# A nanobody against a sesame pentatricopeptide repeat protein

The target was a pentatricopeptide repeat-containing protein from Sesamum, possibly just one domain of it. The site was a largely hydrophobic helical face with flanking loops, and the binder was a nanobody. Every structure here was modelled, and every binding outcome was predicted from those models rather than measured.

Target sequence: MINQGLRPDVVTYNNLISGLCKMQRIQEAYNLFEKLESEGVRPDTITYNILIGYYCKAGLFEQAYALLDRGVASGLTPNTVTWHILVTNLLKRVTRRVEYRSDLN

Starting nanobody: QVQLQESGGGLVQAGGSLRLSCAASGNTSSIDYTGWYRQAPGKEREFVAGIIRSLTFYADSVKGRFTISRDNAKNTVYLQMNSLKPEDTAVYYCAAVVLAERRIYWGQGTQVTVSS

Predicted structure:
């Protein structure tokens, strides 16, 4: 899989993480993100935006904020794309209680 | 439930500075994110700067020149605009994002005009 002569770079990790997120395997994507850091590969803005976006889609906003704080602490500068990810997912979020109750009315 | 009032706009020469203020009133404890957008004539409203908790965000076109900050005691968010350019000319709008309402509240806007 990964070997010494073909050690993945951040672009490869980003593609793998994105693929796992698209397959609804967000915990595996997060585990791969953790592995990336343990192997000395520095996550970039794309890495964080992928995960933040999928956490937001899942309604896990505190986890998304924690990941953003972690990125900033490691020197990442959030950009306009990061802002749009956060704001856009807010406008699309529907609480499960509200959706459930609207069918009863 | 939330009202926003911008102030501090005006006419300034290129290279000059202005400080915009956005005072929030009403249910201000419900505000999750606050930001600034701008709209030049004939263009779409575009993001300028935002603040979420203690984190700040900037559009590439203003990074290094503009600074967003917040004074929680006054329920006011500021946009310090330095090294202003003619292309910064626009109506500047304050926006407050309220997660519980899934809503963005907008101010009425303040005109900034940068002459060459």
């Amino acid at each position: 899989m990964i070997n010494q002569g073909l050690r993945p770079d951040v672009v490869t990790y980003n593609n793998l993480i994105s693929g796992l997120c698209k397959m609804q395997r967000i915990q595996e994507a997060y585990n791969l993100f953790e592995k990336l850091e343990s192997e000395g590969v520095r996550p970039d803005t794309i890495t964080y935006n992928i995960l933040i976006g999928y956490y937001c889609k899942a309604g896990l906003f505190e986890q998304a904020y924690a990941l953003l704080d972690r990125g900033v602490a490691s020197g990442l500068t959030p950009n306009t794309v990061t802002w749009h990810i956060l704001v856009t997912n807010l406008l699309k979020r529907v609480t499960r209680r509200v959706e459930y109750r609207s069918d009863l009315n | 439930q939330v009202q926003l009032q911008e102030s501090g706009g005006g006419l300034v020469q290129a290279g000059g500075s202005l400080r915009l203020s956005c005072a929030a009133s009403g249910n201000t404890s419900s505000i999750d994110y606050t930001g600034w957008y701008r709209q030049a004539p004939g263009k779409e409203r575009e993001f300028v700067a935002g603040i979420i908790r203690s984190l700040t965000f900037y559009a590439d076109s203003v990074k290094g020149r503009f600074t967003i900050s917040r004074d929680n005691a006054k329920n006011t968010v500021y946009l310090q605009m330095n090294s202003l350019k003619p292309e910064d000319t626009a109506v500047y709008y304050c926006a407050a994002v309220v997660l519980a309402e899934r809503r963005i509240y907008w101010g009425q806007g303040t005109q900034v005009t940068v002459s060459s």

Numbering ran sequentially along each chain, not by an antibody scheme. At the outset, the binder's Tyr33, Ile52 and Phe57 gathered around the target's Trp83 and Leu86, while its CDR3 loop lay against target Leu90, Leu91 and Val94. Each round made one or two replacements in the best design so far, the template, and was judged against it.

## The flanks of the helical face

Round 1 made the replacements Arg53→Leu/Leu99→Gln. In CDR2, Arg53 had rested on the target's Tyr65; in CDR3, Leu99 had rested on its Leu90. Computed binding went up, and this became the template. Leu53 added target Leu68 to its contacts, and Gln99 added Phe61. The nanobody also shifted, its Asp32 taking over a hydrogen bond to target Tyr65 from Tyr33, and its Tyr37 losing one to target Trp83. Broader packing may have helped, but neither replacement could be credited separately.

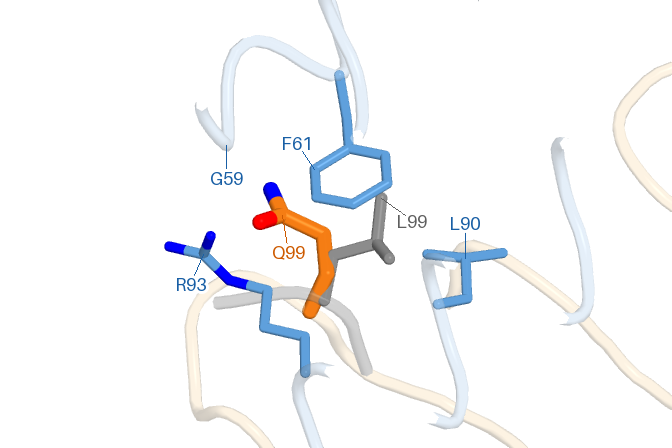
Leu99→Gln near target Phe61, Leu90 and Arg93, with the old binder laid onto the new pose, the old side chain gray, the new one orange and the target blue. The close-ups each come from a single predicted structure, whose polar contacts are dashed; the text counts only contacts that most of the models share.

Round 2 tried Glu101→Pro, at a CDR3 residue that only grazed the target's Arg97. The modelled interface deteriorated sharply, leaving no reliable placement for the nanobody. So faint a contact hardly explained this; proline may have restricted the loop's backbone.

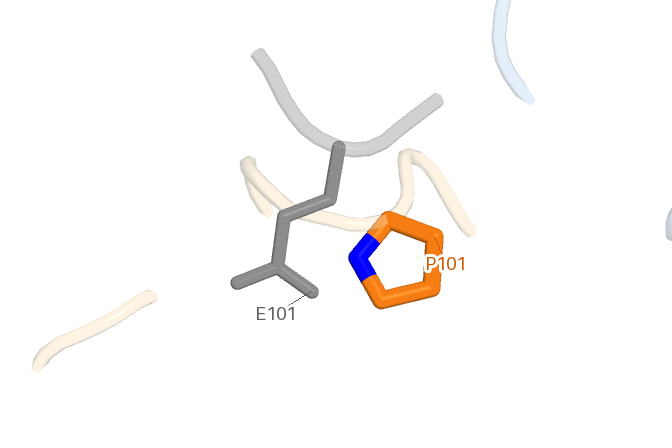
Glu101→Pro, with no target residue near enough to be drawn.

## Around the target's Trp83

In round 3, Tyr33→Trp/Ile104→Thr changed a CDR1 residue lying on target Trp83 and a CDR3 residue lying on target Val94. Computed binding fell steeply, and no dependable complex emerged. The larger ring may have crowded the centre, or threonine may have weakened a hydrophobic contact.

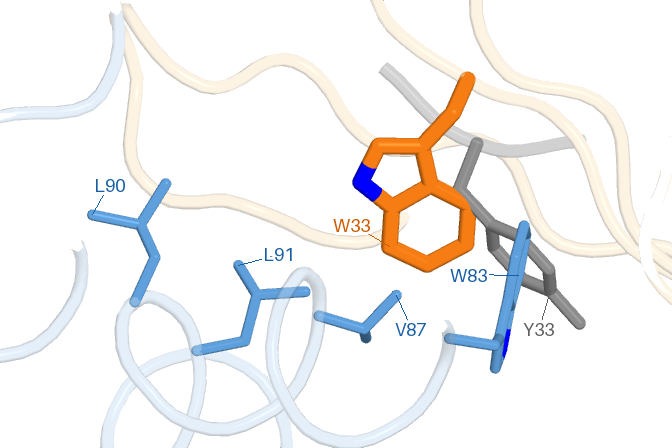
Tyr33→Trp beside target Trp83, Val87, Leu90 and Leu91.

Round 4 introduced Gly50→Gln in CDR2, where the glycine just brushed the target's Trp83. The modelled interface deteriorated badly, and the binder's position became uncertain. Having no side chain, glycine probably left room that the target's ring needed.

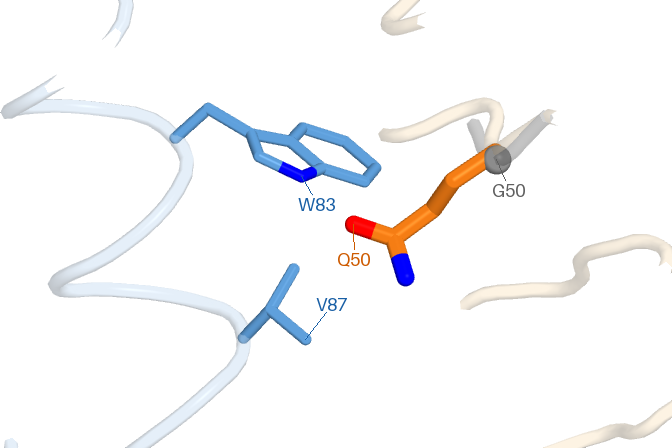
Gly50→Gln laid onto the template's pose, near target Trp83 and Val87.

Phe57→Tyr/Gln99→Leu came in round 5. The binder's Phe57 had sat against target Thr80 and Trp83, and its Gln99 against Phe61 and Leu90. Computed binding went far down, without a trustworthy pose. Tyrosine's hydroxyl may have been hard to bury, though the return to leucine could also have contributed.

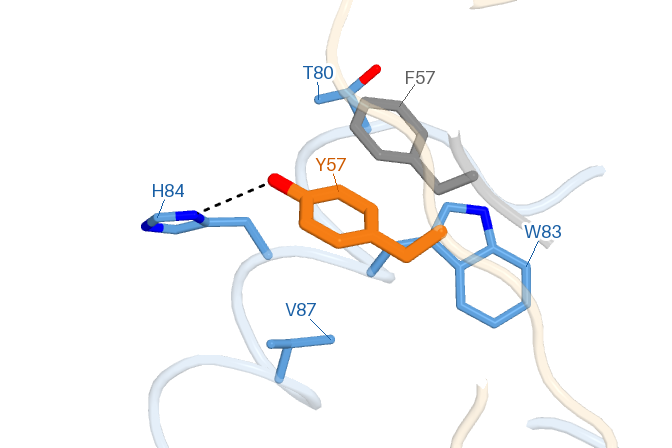
Phe57→Tyr with target Thr80, Trp83, His84 and Val87.

## CDR3 and its surroundings

Round 6 combined Gln99→Tyr/Arg102→Trp. Gln99 had touched target Phe61 and Leu90, while the binder's Arg102 lay against target Arg93 and Arg97, positive charge beside positive charge. The modelled interface deteriorated severely, and the nanobody could not be placed with confidence. Any relief of repulsion may have been outweighed by two bulky rings in one loop.

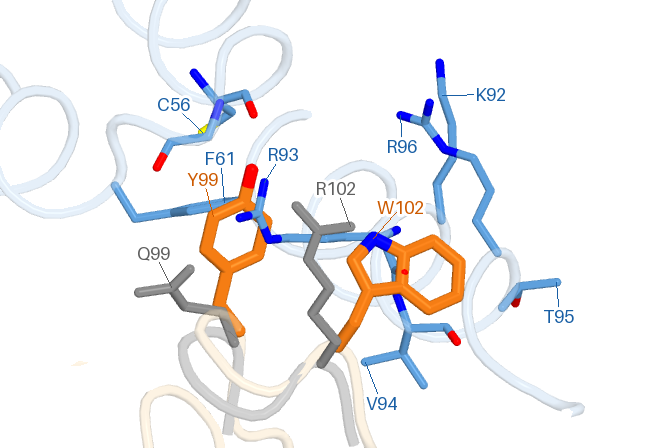
Gln99→Tyr/Arg102→Trp laid onto the template's pose, near target Phe61, Arg93 and Val94.

Round 7 paired Leu53→His/Gln99→Leu, altering the binder's contacts with target Tyr65 and Leu68 on one side and Phe61 and Leu90 on the other. Down went computed binding, by a wide margin, and the pose was again unreliable. Histidine may have fitted poorly, but Leu99 had now appeared in two such losses, despite belonging to the starting design.

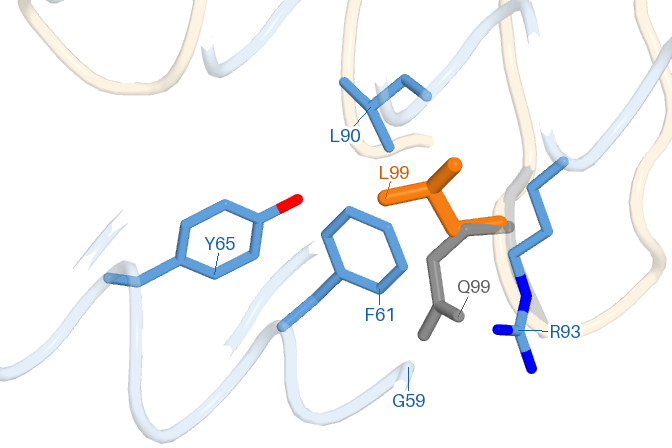
Gln99→Leu laid onto the template's pose, near target Phe61, Leu90 and Arg93.

In round 8, Arg102→Leu/Arg103→Ile replaced two CDR3 arginines, the first lying against target Arg93 and Arg97, the second skimming Val94. The modelled interface deteriorated greatly, with no credible arrangement of the chains. Hydrophobic side chains were perhaps ill suited to this charged edge.

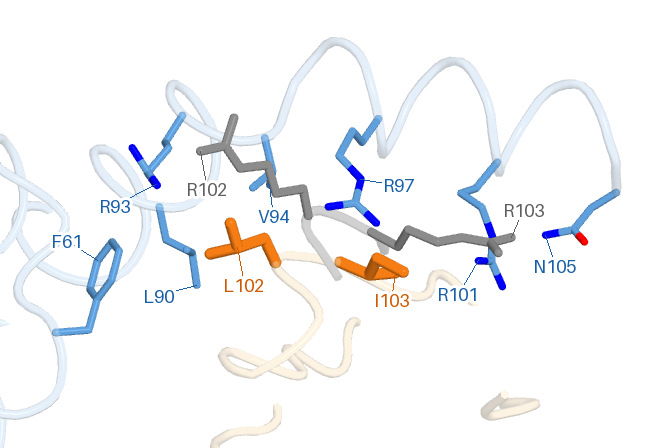
Arg102→Leu/Arg103→Ile with target Arg93, Val94 and Arg97.

Round 9 revisited the binder's glycine at the fringe of target Trp83, with Gly50→Val. Computed binding dropped heavily, and the model settled on no convincing pose. Since polar glutamine and nonpolar valine had fared alike, the obstacle was probably size.

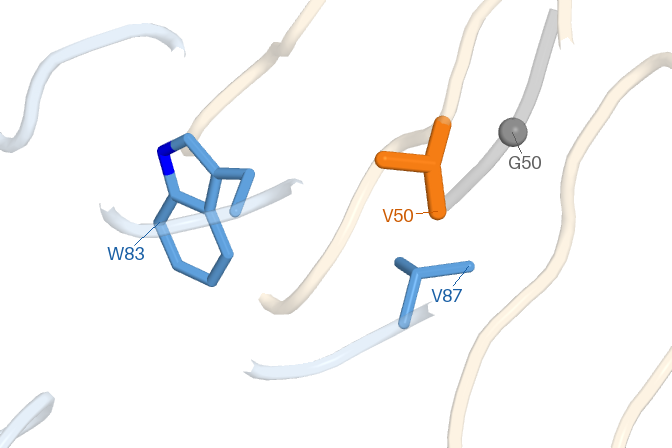
Gly50→Val near target Trp83 and Val87.

Round 10 reversed a charge with Arg103→Asp, at the CDR3 residue that skimmed target Val94. Computed binding went up substantially, making this the new template. Asp103 itself only grazed target Leu91, but the nanobody shifted. Its Tyr33 regained the hydrogen bond to target Tyr65, which Asp32 gave up, and added packing against Leu86 and Leu90. No salt bridge to Asp103 appeared, so the benefit was probably indirect: a less positive loop may have sat more comfortably near the target's arginines.

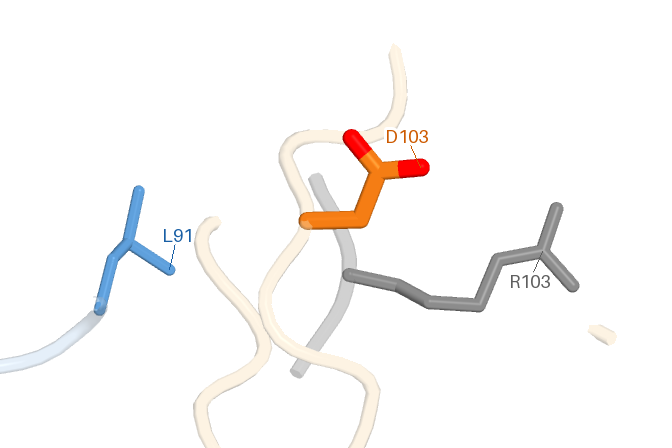
Arg103→Asp near target Leu91, with the old binder laid onto the new pose.

## The hydrophobic centre and its rim

Round 11 tested Asp32→Asn/Phe57→Tyr. In CDR1, Asp32 had leaned on target Leu90, while Phe57 now nestled among target Leu68, Pro78, Thr82, Trp83 and Leu86. The modelled interface deteriorated drastically, yielding no dependable pose. Both designs with Tyr57 had now lost, consistent with a pocket unwelcoming to a hydroxyl, although each carried a second replacement.

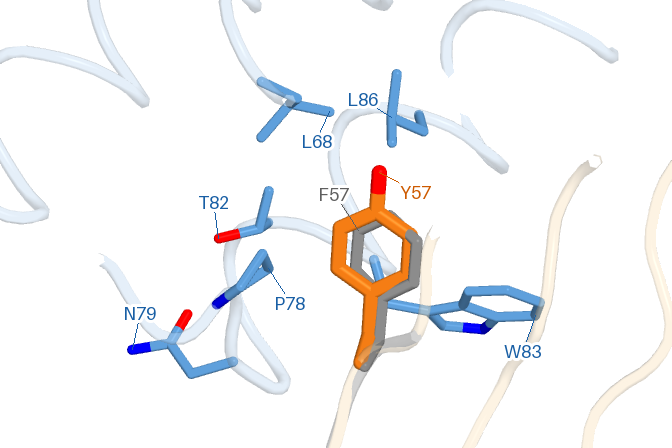
Phe57→Tyr laid onto the template's pose, among target Leu68, Pro78, Trp83 and Leu86.

Round 12 made Ile52→Leu/Val97→Ile. The binder's Ile52 had contacted target Tyr65, Trp83 and Leu86, and its Val97 had contacted Val87 and Leu91. Computed binding went down sharply, and the placement became uncertain. Both positions stayed hydrophobic, so altered branching or one extra carbon may have spoiled a close fit.

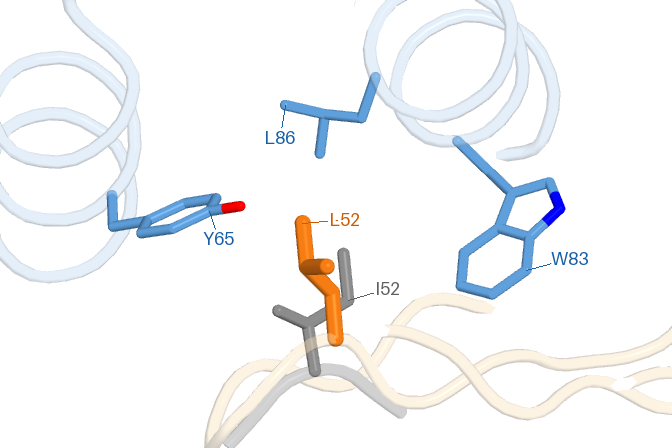
Ile52→Leu laid onto the template's pose, beside target Tyr65, Trp83 and Leu86.

For round 13 the replacements were Tyr33→Trp/Leu53→Ala. Tyr33 had hydrogen-bonded to target Tyr65 and lain across Trp83, Leu86, Val87 and Leu90; Leu53 by now only brushed Tyr65. The result was a large deterioration of the modelled interface. Trp33 kept all of tyrosine's partners, while Ala53 made no lasting contact. The pose moved, separating the binder's Asp32 from target Leu90, Ile52 from Leu86 and Leu55 from Tyr65, though its Val97 reached Leu90. The larger ring may have displaced its neighbours, but alanine's share could not be separated.

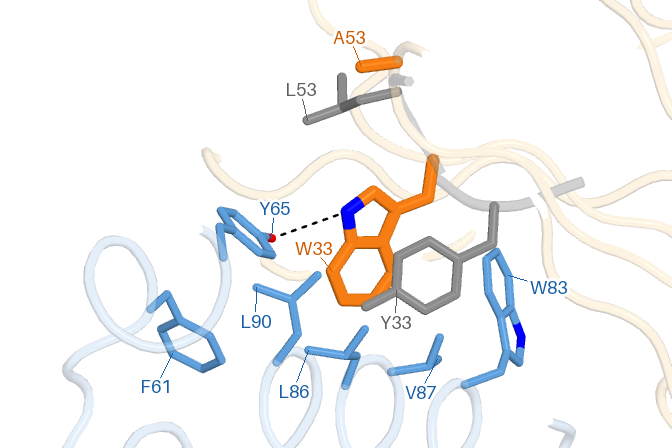
Tyr33→Trp/Leu53→Ala with target Tyr65, Trp83, Leu86 and Leu90.

Round 14 tried Gln99→Tyr alone. The glutamine had rested against target Leu90 and Arg93 and hydrogen-bonded to the backbone of Arg93. Computed binding plunged, with no reliable pose remaining. A rigid ring probably could not fit where the slender, flexible amide had.

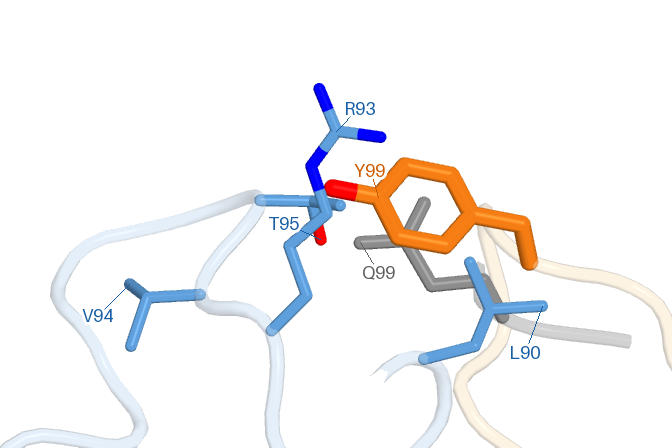
Gln99→Tyr laid onto the template's pose, near target Leu90, Arg93 and Val94.

Round 15 brought Leu53→Arg/Thr56→Arg to CDR2, where the old residues had only lightly touched target Tyr65 and Pro78, respectively. The modelled interface improved, and the pair was carried into the template. The restored Arg53 lay along target Tyr65 and formed a salt bridge with Glu62, which had been absent in the starting design. Arg56 still only grazed Pro78. The salt bridge was the likelier explanation, though neither replacement was tested alone.

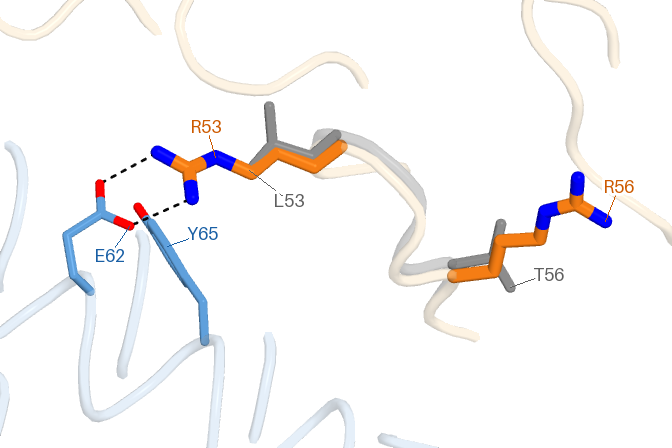
Leu53→Arg/Thr56→Arg with target Glu62 and Tyr65.

In round 16, Phe57→Gly removed the binder's ring from among target Leu68, Pro78, Thr82, Trp83 and Leu86. Computed binding went down a long way. Glycine retained just a trace of contact with Trp83, and as the nanobody shifted, its Tyr33 lost target Leu86 and ceded the Tyr65 hydrogen bond to Asp32. The ring had apparently both filled a pocket and steadied the pose.

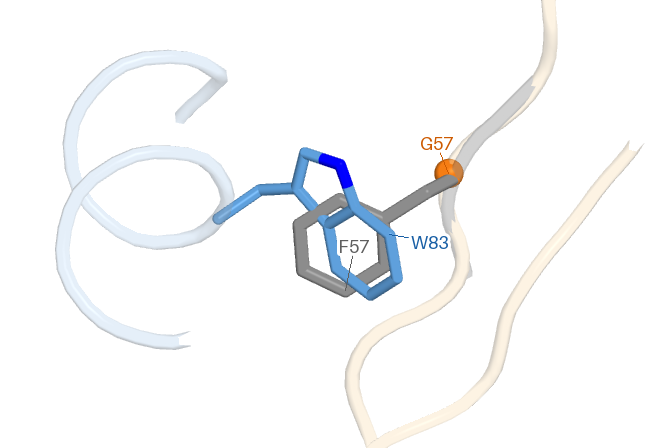
Phe57→Gly near target Trp83, with the old binder laid onto the new pose.

Round 17 enlarged two CDR2 residues through Ile52→Trp/Leu55→Tyr. Ile52 had met target Tyr65, Trp83 and Leu86, and Leu55 had met Tyr65, Leu68 and Asp69. The modelled interface deteriorated considerably. Trp52 gained Leu68 but lost Trp83, while Tyr55 left Tyr65, reached Val72 and hydrogen-bonded to Asp69. Meanwhile the binder's Tyr33 lost its hydrogen bond to Tyr65, and its Arg53 lost the salt bridge. The new contacts seemed to come at the expense of more valuable ones.

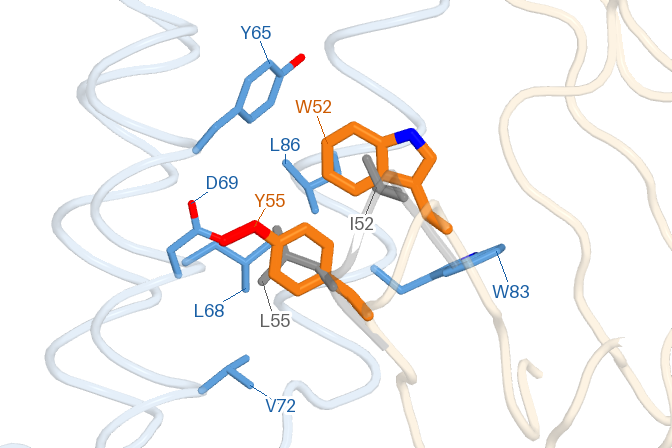
Ile52→Trp/Leu55→Tyr with target Tyr65, Leu68, Asp69, Val72 and Trp83.

Round 18 made Gln99→Leu/Arg102→Glu in CDR3, where Gln99 had contacted target Leu90 and Arg93, and Arg102 had rested on Val94. Computed binding fell markedly. Leu99 added target Phe61, but Glu102 only skimmed Arg93, Val94, Arg96 and Arg97, forming no salt bridge. The binder's Asp32 also lost target Leu90, and its Tyr33 lost packing against Tyr65 and Leu86. Opposite charges nearby apparently did not make up for the looser fit, whichever replacement caused it.

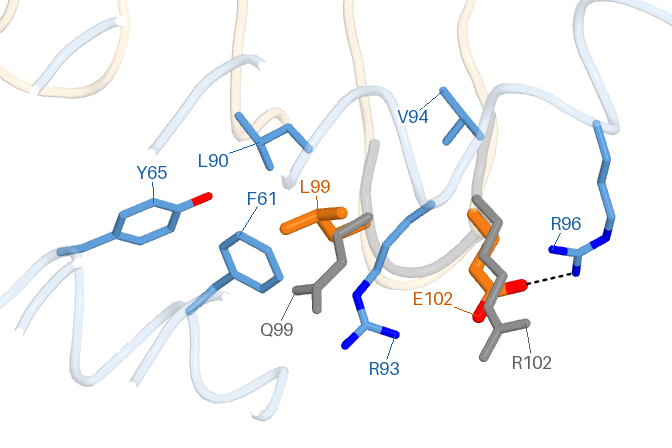
Gln99→Leu/Arg102→Glu near target Phe61, Leu90, Arg93 and Val94, with the old binder laid onto the new pose.

## What the target favored

The best design overall came from round 15. It differed from the start by Thr56→Arg/Leu99→Gln/Arg103→Asp, and had far higher computed binding and a confidently modelled interface.

Final nanobody: QVQLQESGGGLVQAGGSLRLSCAASGNTSSIDYTGWYRQAPGKEREFVAGIIRSLRFYADSVKGRFTISRDNAKNTVYLQMNSLKPEDTAVYYCAAVVQAERDIYWGQGTQVTVSS

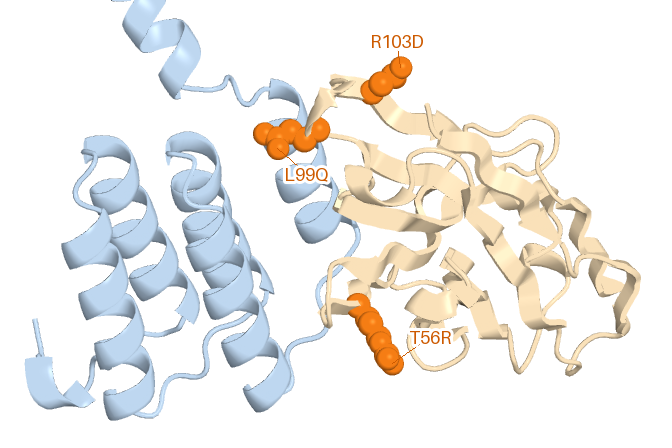
The whole final complex, target pale blue and binder pale orange, with side chains that differ from the start as orange spheres.

The predictions favored a closely fitted hydrophobic centre on the target's Tyr65, Trp83 and Leu86. On the binder, that meant phenylalanine filling the pocket at 57, isoleucine at 52, glycine leaving space at 50, and tyrosine at 33, supplying both broad packing and a hydrogen bond to Tyr65. Framework Tyr37 and Phe47 also met target Trp83, and binder Leu55, Val97 and Ile104 extended the nonpolar surface.

At the edges, the models favored polar side chains in particular places on the binder: arginine at 53 within reach of target Glu62, glutamine at 99 beside Leu90 and Arg93, and aspartate at 103, the only gain traced to a single replacement. Arg102 stayed, as every design replacing it lost, though always with a second change.

The predictions argued against a side chain at 50, proline at 101, tyrosine at 99 and removal of the ring at 57. Less conclusively, because they came in pairs, they disfavored Tyr57, larger rings at 33, 52 and 55, and two hydrophobic residues at 102 and 103. Above all, they favored keeping the central fit intact while adjusting charge around it.